User: A methionine on a strand, with acidic residues nearby, marks this site on a cyanobacterial TIGR03792 family protein.

Target sequence: MTVVWASTPVNAEATRNPQPSMVIEWLKFRVEPAQRDRYLAVDDEIWTSALESYPGFLDKTTWLDPNHDDEVIFVIAWATREQWKAIPEADLEQINQRFDAALGFDYEMLESREFNVPAK

Starting minibinder, 68 residues: SLQTAFERLLSFFGPVIEEKTRELQEAVARAREEGTDESLAAVRRAARRLGNRIKEMLFKLRDLLNDQ

This is the structural model for those sequences.
Amino acid sequence: MTVVWASTPVNAEATRNPQPSMVIEWLKFRVEPAQRDRYLAVDDEIWTSALESYPGFLDKTTWLDPNHDDEVIFVIAWATREQWKAIPEADLEQINQRFDAALGFDYEMLESREFNVPAK
Amino acid sequence: SLQTAFERLLSFFGPVIEEKTRELQEAVARAREEGTDESLAAVRRAARRLGNRIKEMLFKLRDLLNDQ
């Protein structure tokens, strides 16, 4: 699940940093080990495929921690925070409903973070 | 403003959390009547879906408060 509350960026960031910077959306989930491969397949089919159509989407990478076979980390790169947050909330909710319906088993959100990537 | 950003957060998550709460309540009612492994599994899924949306809201609230 990569649903994020969209917000309009305040120009204050543009004033202090005149070039918009790339931002990383970092998500961690817990999934039963036996279901993790299925979880990743459905996530790619529904979430990644949908996000690829939005302006600003750059890439989505999956990290698996070898010490935690029940965890998944998604690392999503957005060209600007403004483009990421411009995705309509209704669109994100619709994608989430499709994902939950297709998945058929539970999972847990453990963390949601974002990181600025400095230009240079 | 912080008040405006907080109001937008509540406006989005309020209805979502209410809907997920209703879905959980309906799953519990069905499990009480049916008592099957499948109906109990549906309760667990509904509870997890509700919990995930609450966590998402709390993480966004944390981000708003840290931007001060």
């Amino acid at each position: 699940m990569t649903v994020v509350w969209a917000s309009t960026p305040v120009n204050a960031e543009a004033t202090r940093n005149p070039q918009p910077s790339m931002v990383i959306e970092w998500l961690k989930f817990r999934v039963e080990p036996a279901q993790r491969d299925r979880y990743l397949a459905v996530d790619d089919e529904i979430w990644t495929s949908a996000l690829e159509s939005y302006p600003g989407f750059l890439d989505k990478t999956t990290w698996l921690d070898p010490n935690h076979d029940d965890e998944v980390i998604f690392v999503i790169a957005w060209a600007t925070r403004e483009q990421w947050k411009a995705i309509p909330e209704a669109d994100l909710e619709q994608i989430n409903q499709r994902f939950d319906a297709a998945l058929g088993f539970d999972y847990e959100m453990l963390e949601s973070r974002e990181f600025n990537v400095p230009a240079k | 403003s912080l008040q405006t950003a907080f109001e937008r957060l509540l406006s989005f998550f309020g209805p979502v959390i209410e809907e997920k709460t209703r879905e959980l309540q309906e799953a519990v009612a069905r499990a009480r009547e049916e008592g099957t492994d499948e109906s109990l599994a549906a309760v667990r899924r509904a509870a997890r879906r509700l919990g995930n949306r609450i966590k998402e809201m709390l993480f966004k609230l944390r981000d708003l408060l840290n931007d001060q």

How do they fit together?

Model: The binder's second helix lies along the target strand around Met109, while its first helix approaches the target's Glu89 and Glu93. All structures and outcomes here are computed, not measured.

User: What happens with threonine in place of the binder's Asn52?

Model: The mutant is predicted to bind far worse. Asn52 hydrogen-bonds to the backbone of target Tyr107 and Met109 and rests against Glu108 and Met109. Threonine yields no reliable binding arrangement, probably because its short, branched side chain cannot reproduce those bonds.

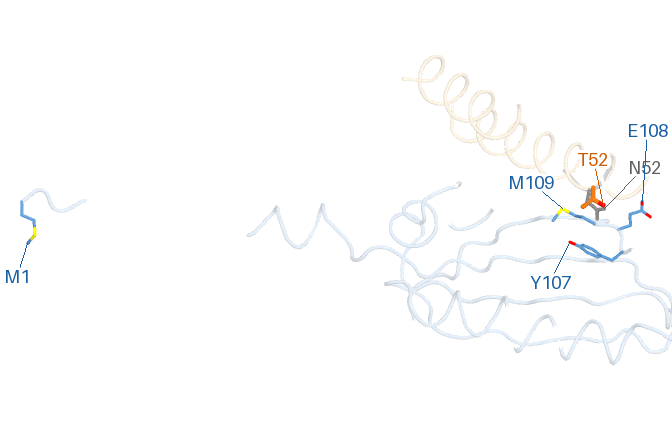
Threonine (orange) in place of Asn52 (gray), with target Met1, Tyr107, Glu108 and Met109 in blue. In every panel, a dashed line is a polar contact in that particular model; a bond that most other predictions lack is treated as absent in the text.

User: And tyrosine in place of Phe13, on the first helix?

Model: It comes out ahead in the prediction and becomes the working design. Neither ring touches the target steadily. Binder Lys60 no longer sits near the like-charged target Lys85, but the contacts offer no direct explanation.

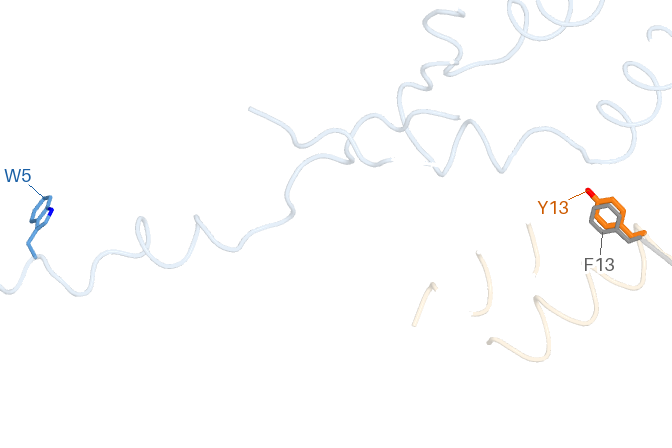
Tyrosine in place of Phe13, with target Trp5.

User: What about asparagine in place of Phe59?

Model: The modelled interaction gets much weaker. The ring, on the second helix, covers target Met109, Leu110, Glu111 and Ser112, and without it the binder's placement is uncertain. A small polar group presumably cannot cover that surface.

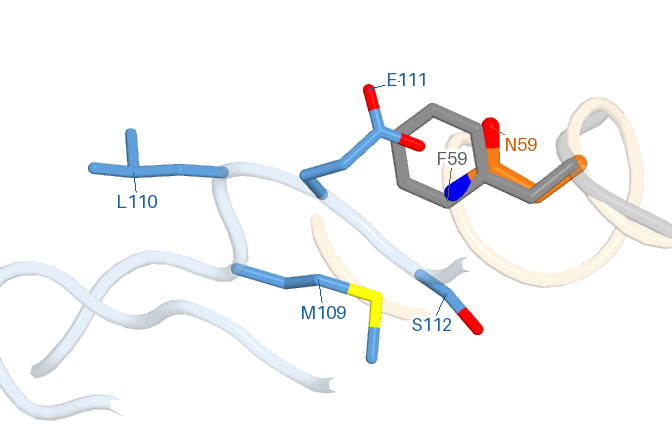
Asparagine in place of Phe59, overlaid on the earlier pose beside target Met109 to Ser112.

User: How does arginine in place of Lys55 fare?

Model: It is predicted to bind worse. Arginine keeps lysine's salt bridge to target Glu108 and hydrogen bond to the Met109 backbone, and adds packing against Glu108, so the contacts don't explain the decline.

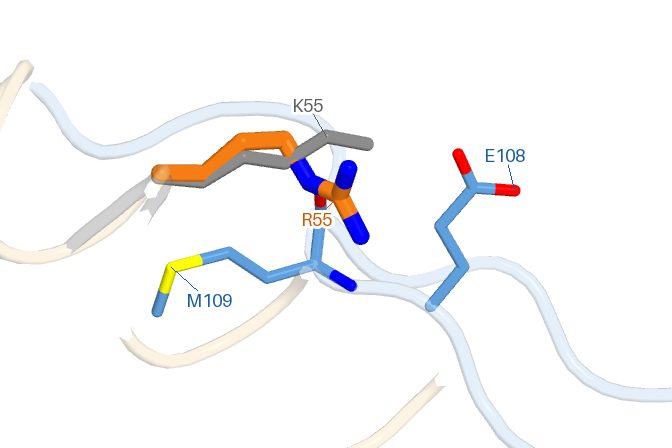
Arginine in place of Lys55, with target Glu108 and Met109.

User: Alanine in place of Arg48?

Model: The prediction is about level, and the substitution is not kept. Arg48 lies against target Asp106, Tyr107 and Glu108, forming a salt bridge with the last, whereas alanine only grazes the first two. Binder Arg49 also loses its bonds to target Asp100, suggesting that these polar contacts bring little net benefit.

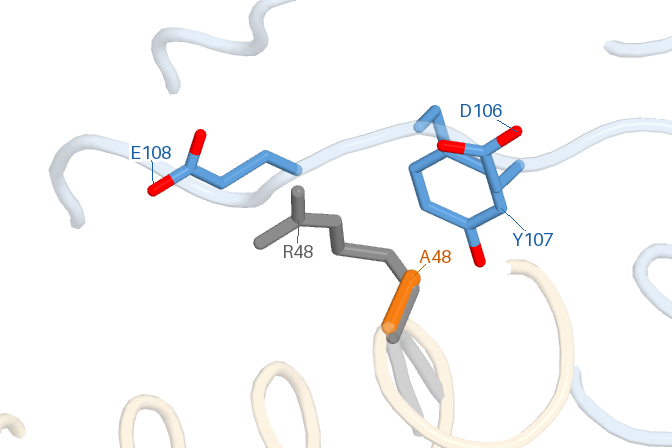
Alanine in place of Arg48, with target Asp106, Tyr107 and Glu108.

User: What does threonine in place of Phe59 do?

Model: This mutant falls far behind in the prediction. The ring's packing along target Met109 to Ser112 gives way to no dependable pose. Like asparagine, threonine is probably too small and polar.

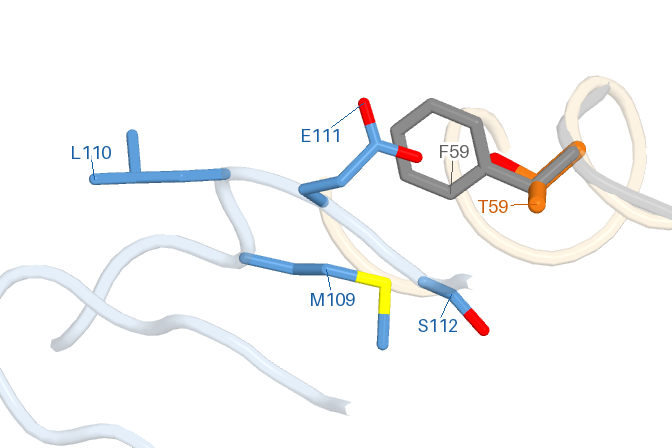
Threonine in place of Phe59, overlaid on the earlier pose beside target Met109 to Ser112.

User: And asparagine in place of Val16?

Model: The modelled interaction weakens. Valine, on the first helix, just brushes target Glu93. Asparagine hydrogen-bonds to that glutamate, and binder Lys20 gains a salt bridge to it. However, binder Arg45 loses its packing against target Gly104, and binder Arg49 its bond to the Asp100 backbone. The cost of stripping water from the new polar partners may outweigh their bonds.

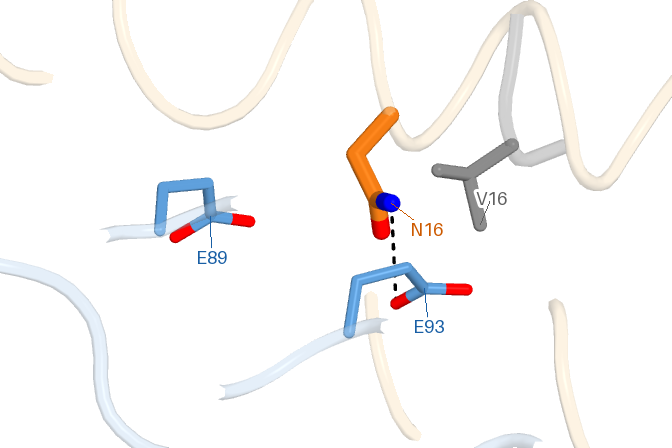
Asparagine in place of Val16, with target Glu89 and Glu93.

User: Valine in place of Asn52?

Model: Predicted binding is far worse, and the binder cannot be placed with confidence. Valine's side chain cannot make asparagine's hydrogen bonds to target Tyr107 and Met109, which again suggests that they anchor the helix.

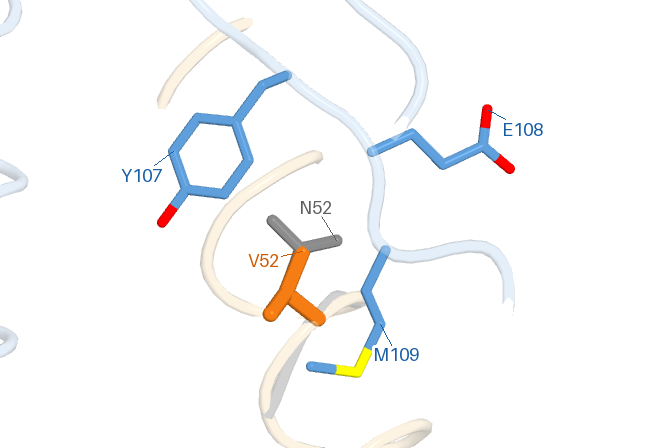
Valine in place of Asn52, overlaid on the earlier pose beside target Tyr107, Glu108 and Met109.

User: What about glutamine in place of Arg49?

Model: The modelled interaction gets stronger, so Gln49 joins Tyr13 in the working design. Arginine makes a salt bridge and a backbone hydrogen bond with target Asp100, while glutamine simply rests against it. Those losses don't explain a gain, though less crowding of positive charge on the second helix might.

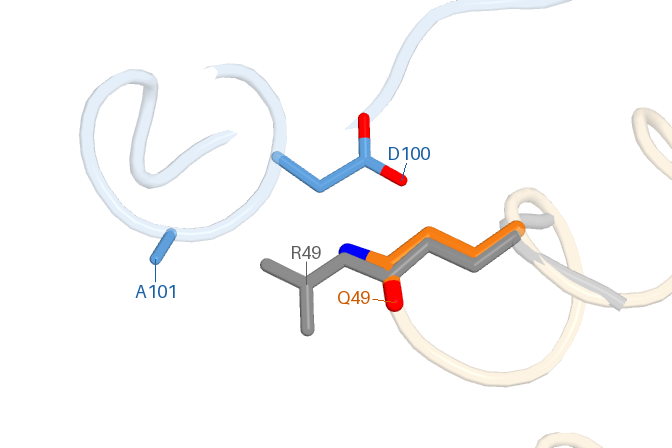
Glutamine in place of Arg49, with target Asp100 and Ala101.

User: How about isoleucine in place of Arg45 together with alanine in place of Arg48?

Model: The pair comes out far ahead in the prediction, and both are carried forward. Ile45 gives up arginine's hydrogen bond to the backbone of target Gly104 but still lies against Phe105 and Asp106. Ala48 touches target Asp106, without arginine's salt bridges to Asp106 and Glu108. Elsewhere, binder Phe12 gains contact with target Ala90 and Glu93, and binder Arg44 with Asp106.

A hydrophobic side chain plausibly suits the Phe105 ring. Alanine alone made little difference earlier, which points toward isoleucine, but the gain could require both.

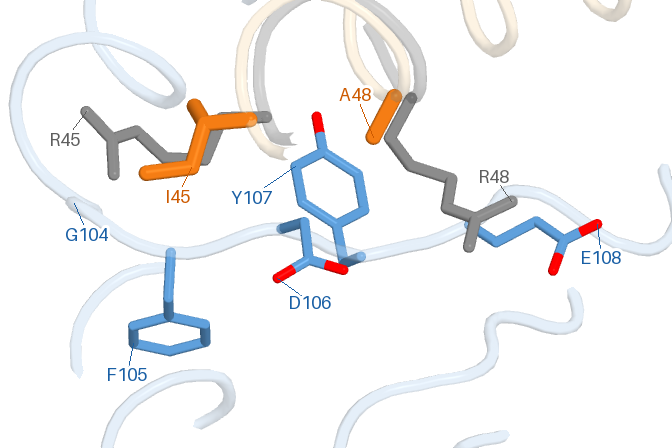
Isoleucine in place of Arg45 and alanine in place of Arg48, with target Gly104 to Glu108.

User: Methionine in place of Lys55?

Model: Predicted binding hardly changes, and the working design keeps lysine. Methionine only skims target Met109, losing the backbone hydrogen bond there and the salt bridge to Glu108. Binder Arg44 also lets go of target Asp106. These links appear dispensable.

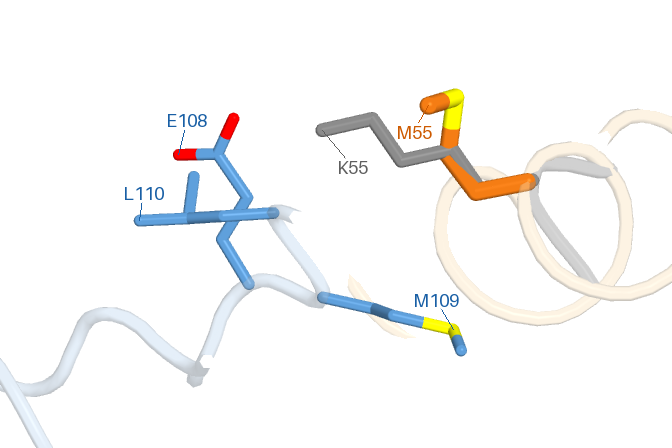
Methionine in place of Lys55, with target Glu108, Met109 and Leu110.

User: And threonine in place of Arg53, with histidine in place of Lys55?

Model: This mutant is predicted to bind much worse. Arg53 lies against target Glu93 and Asn96 and forms salt bridges with Glu93 and Asp100, while threonine has no lasting contact. The binder shifts, and His55 trades lysine's partners for a faint touch on target Asp59. Binder Glu56 also loses target Asn96 and Met109. Removing a positive charge from between two acids may be the main harm, but neither substitution is tested alone.

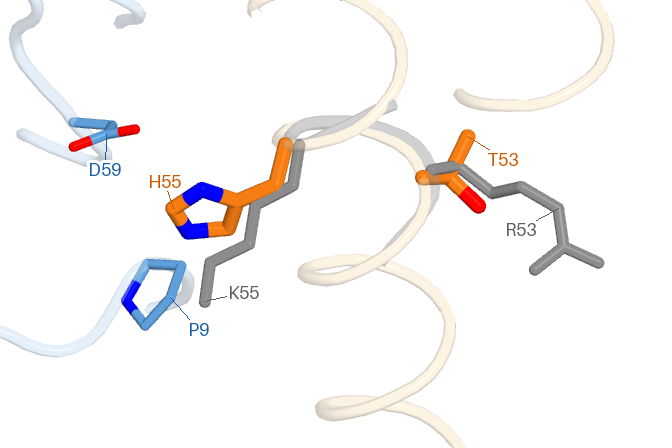
Threonine in place of Arg53 and histidine in place of Lys55, with the old binder overlaid on the new pose and target Pro9 and Asp59 shown.

User: What of histidine in place of Phe12, with valine in place of Phe59?

Model: The modelled interaction becomes far weaker, with no trustworthy pose. In the working design, Phe12 meets target Glu89, Ala90 and Glu93, and Phe59 spans the strand. The result fits the other Phe59 mutants, although histidine's share cannot be separated.

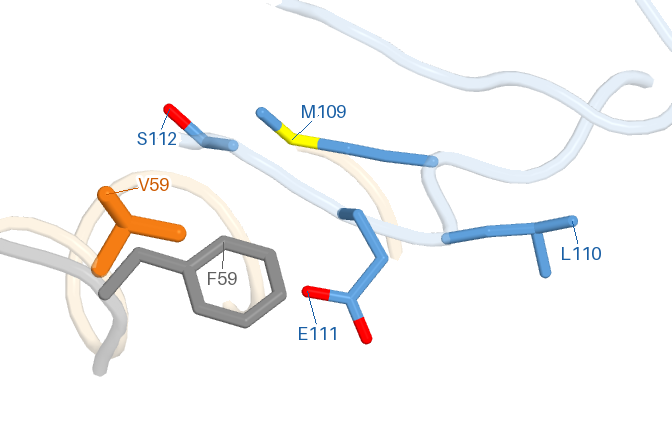
Valine in place of Phe59, overlaid on the earlier pose beside target Met109 to Ser112.

User: Serine in place of Ala48?

Model: The two roughly tie in the prediction, so alanine stays. Either small side chain sits against target Asp106. Binder Arg44 loses its packing and salt bridge there, at little apparent cost.

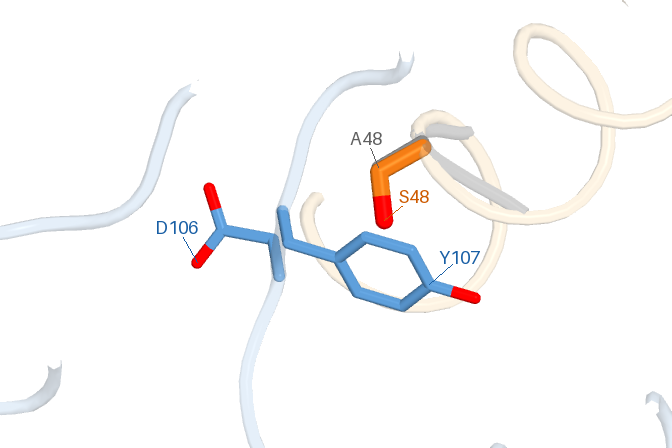
Serine in place of Ala48, with target Asp106 and Tyr107.

User: How about tyrosine in place of Phe12, plus alanine in place of Arg44?

Model: That mutant comes out behind in the prediction. Tyr12 keeps target Glu89 but loses Ala90 and Glu93, and Ala44 scarcely reaches target Asp106, arginine's salt-bridge partner. Since other mutants shed that bridge cheaply, the added hydroxyl may be the problem, but it is not isolated.

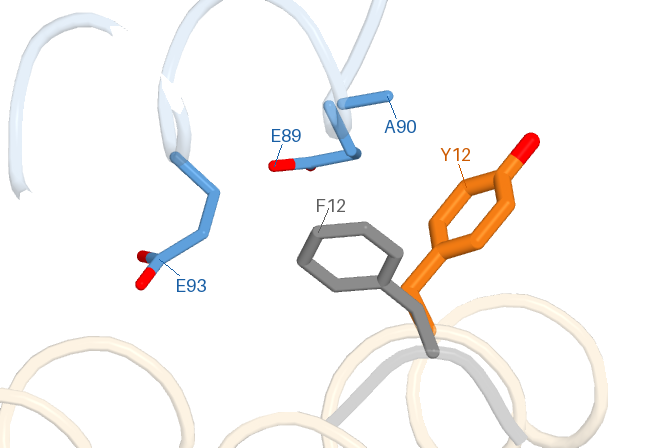
Tyrosine in place of Phe12, with target Glu89, Ala90 and Glu93.

User: Phenylalanine in place of Asn52?

Model: It is predicted to bind far worse. The bonds to target Tyr107 and Met109 disappear, the ring finds no stable partner, and the binder sits differently. Bulk apparently cannot replace the amide's hydrogen bonding.

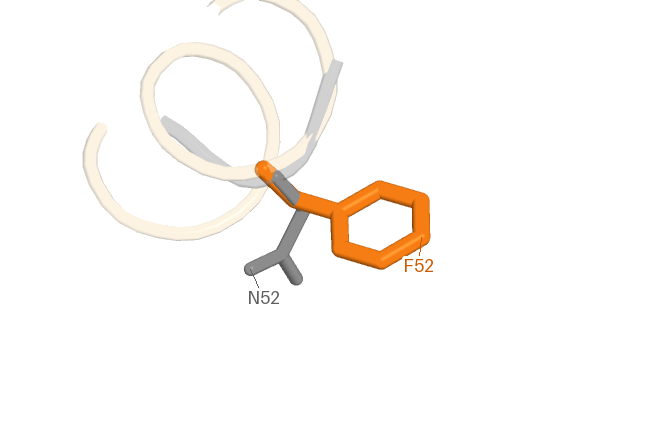
Phenylalanine in place of Asn52, with the old binder overlaid on the new pose and no target residue near enough to draw.

User: Which design ranks highest, and what does this target want?

Model: The working design with Tyr13, Ile45, Ala48 and Gln49 leads, and is predicted to bind far better than the start, with a confidently modelled interface.

Its sequence: SLQTAFERLLSFYGPVIEEKTRELQEAVARAREEGTDESLAAVRIAAAQLGNRIKEMLFKLRDLLNDQ

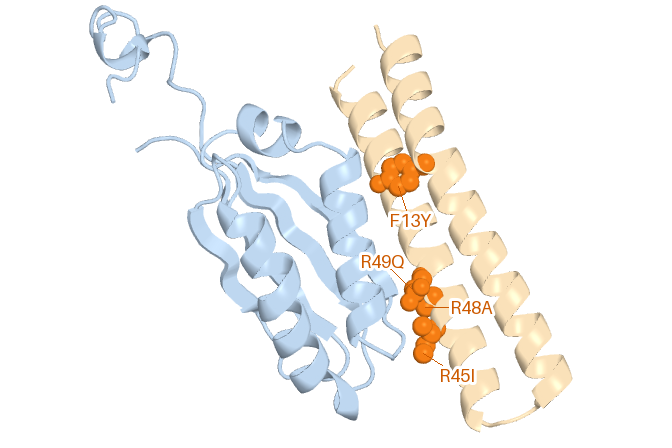
The whole final complex, with the target pale blue, the binder pale orange and side chains that differ from the start as orange spheres.

The predictions favor two binder anchors on the target strand: Asn52, whose amide bonds to the backbone of Tyr107 and Met109, and Phe59, whose ring covers Met109 to Ser112. They also favor keeping binder Arg53 between target Glu93 and Asp100, and binder Phe12 against the target helix, though that evidence comes from paired substitutions.

Near target Asp100, Phe105 and Asp106, they prefer neutral Gln49 and the combination of hydrophobic Ile45 with a small residue at 48 to a row of arginines. Binder Tyr13 helps for unclear reasons, and position 55 accepts lysine or methionine.

They argue against replacing either anchor, and against arginine at binder position 55 or asparagine at 16. Although the site is acidic, an extra salt bridge or hydrogen bond does not by itself mean stronger predicted binding.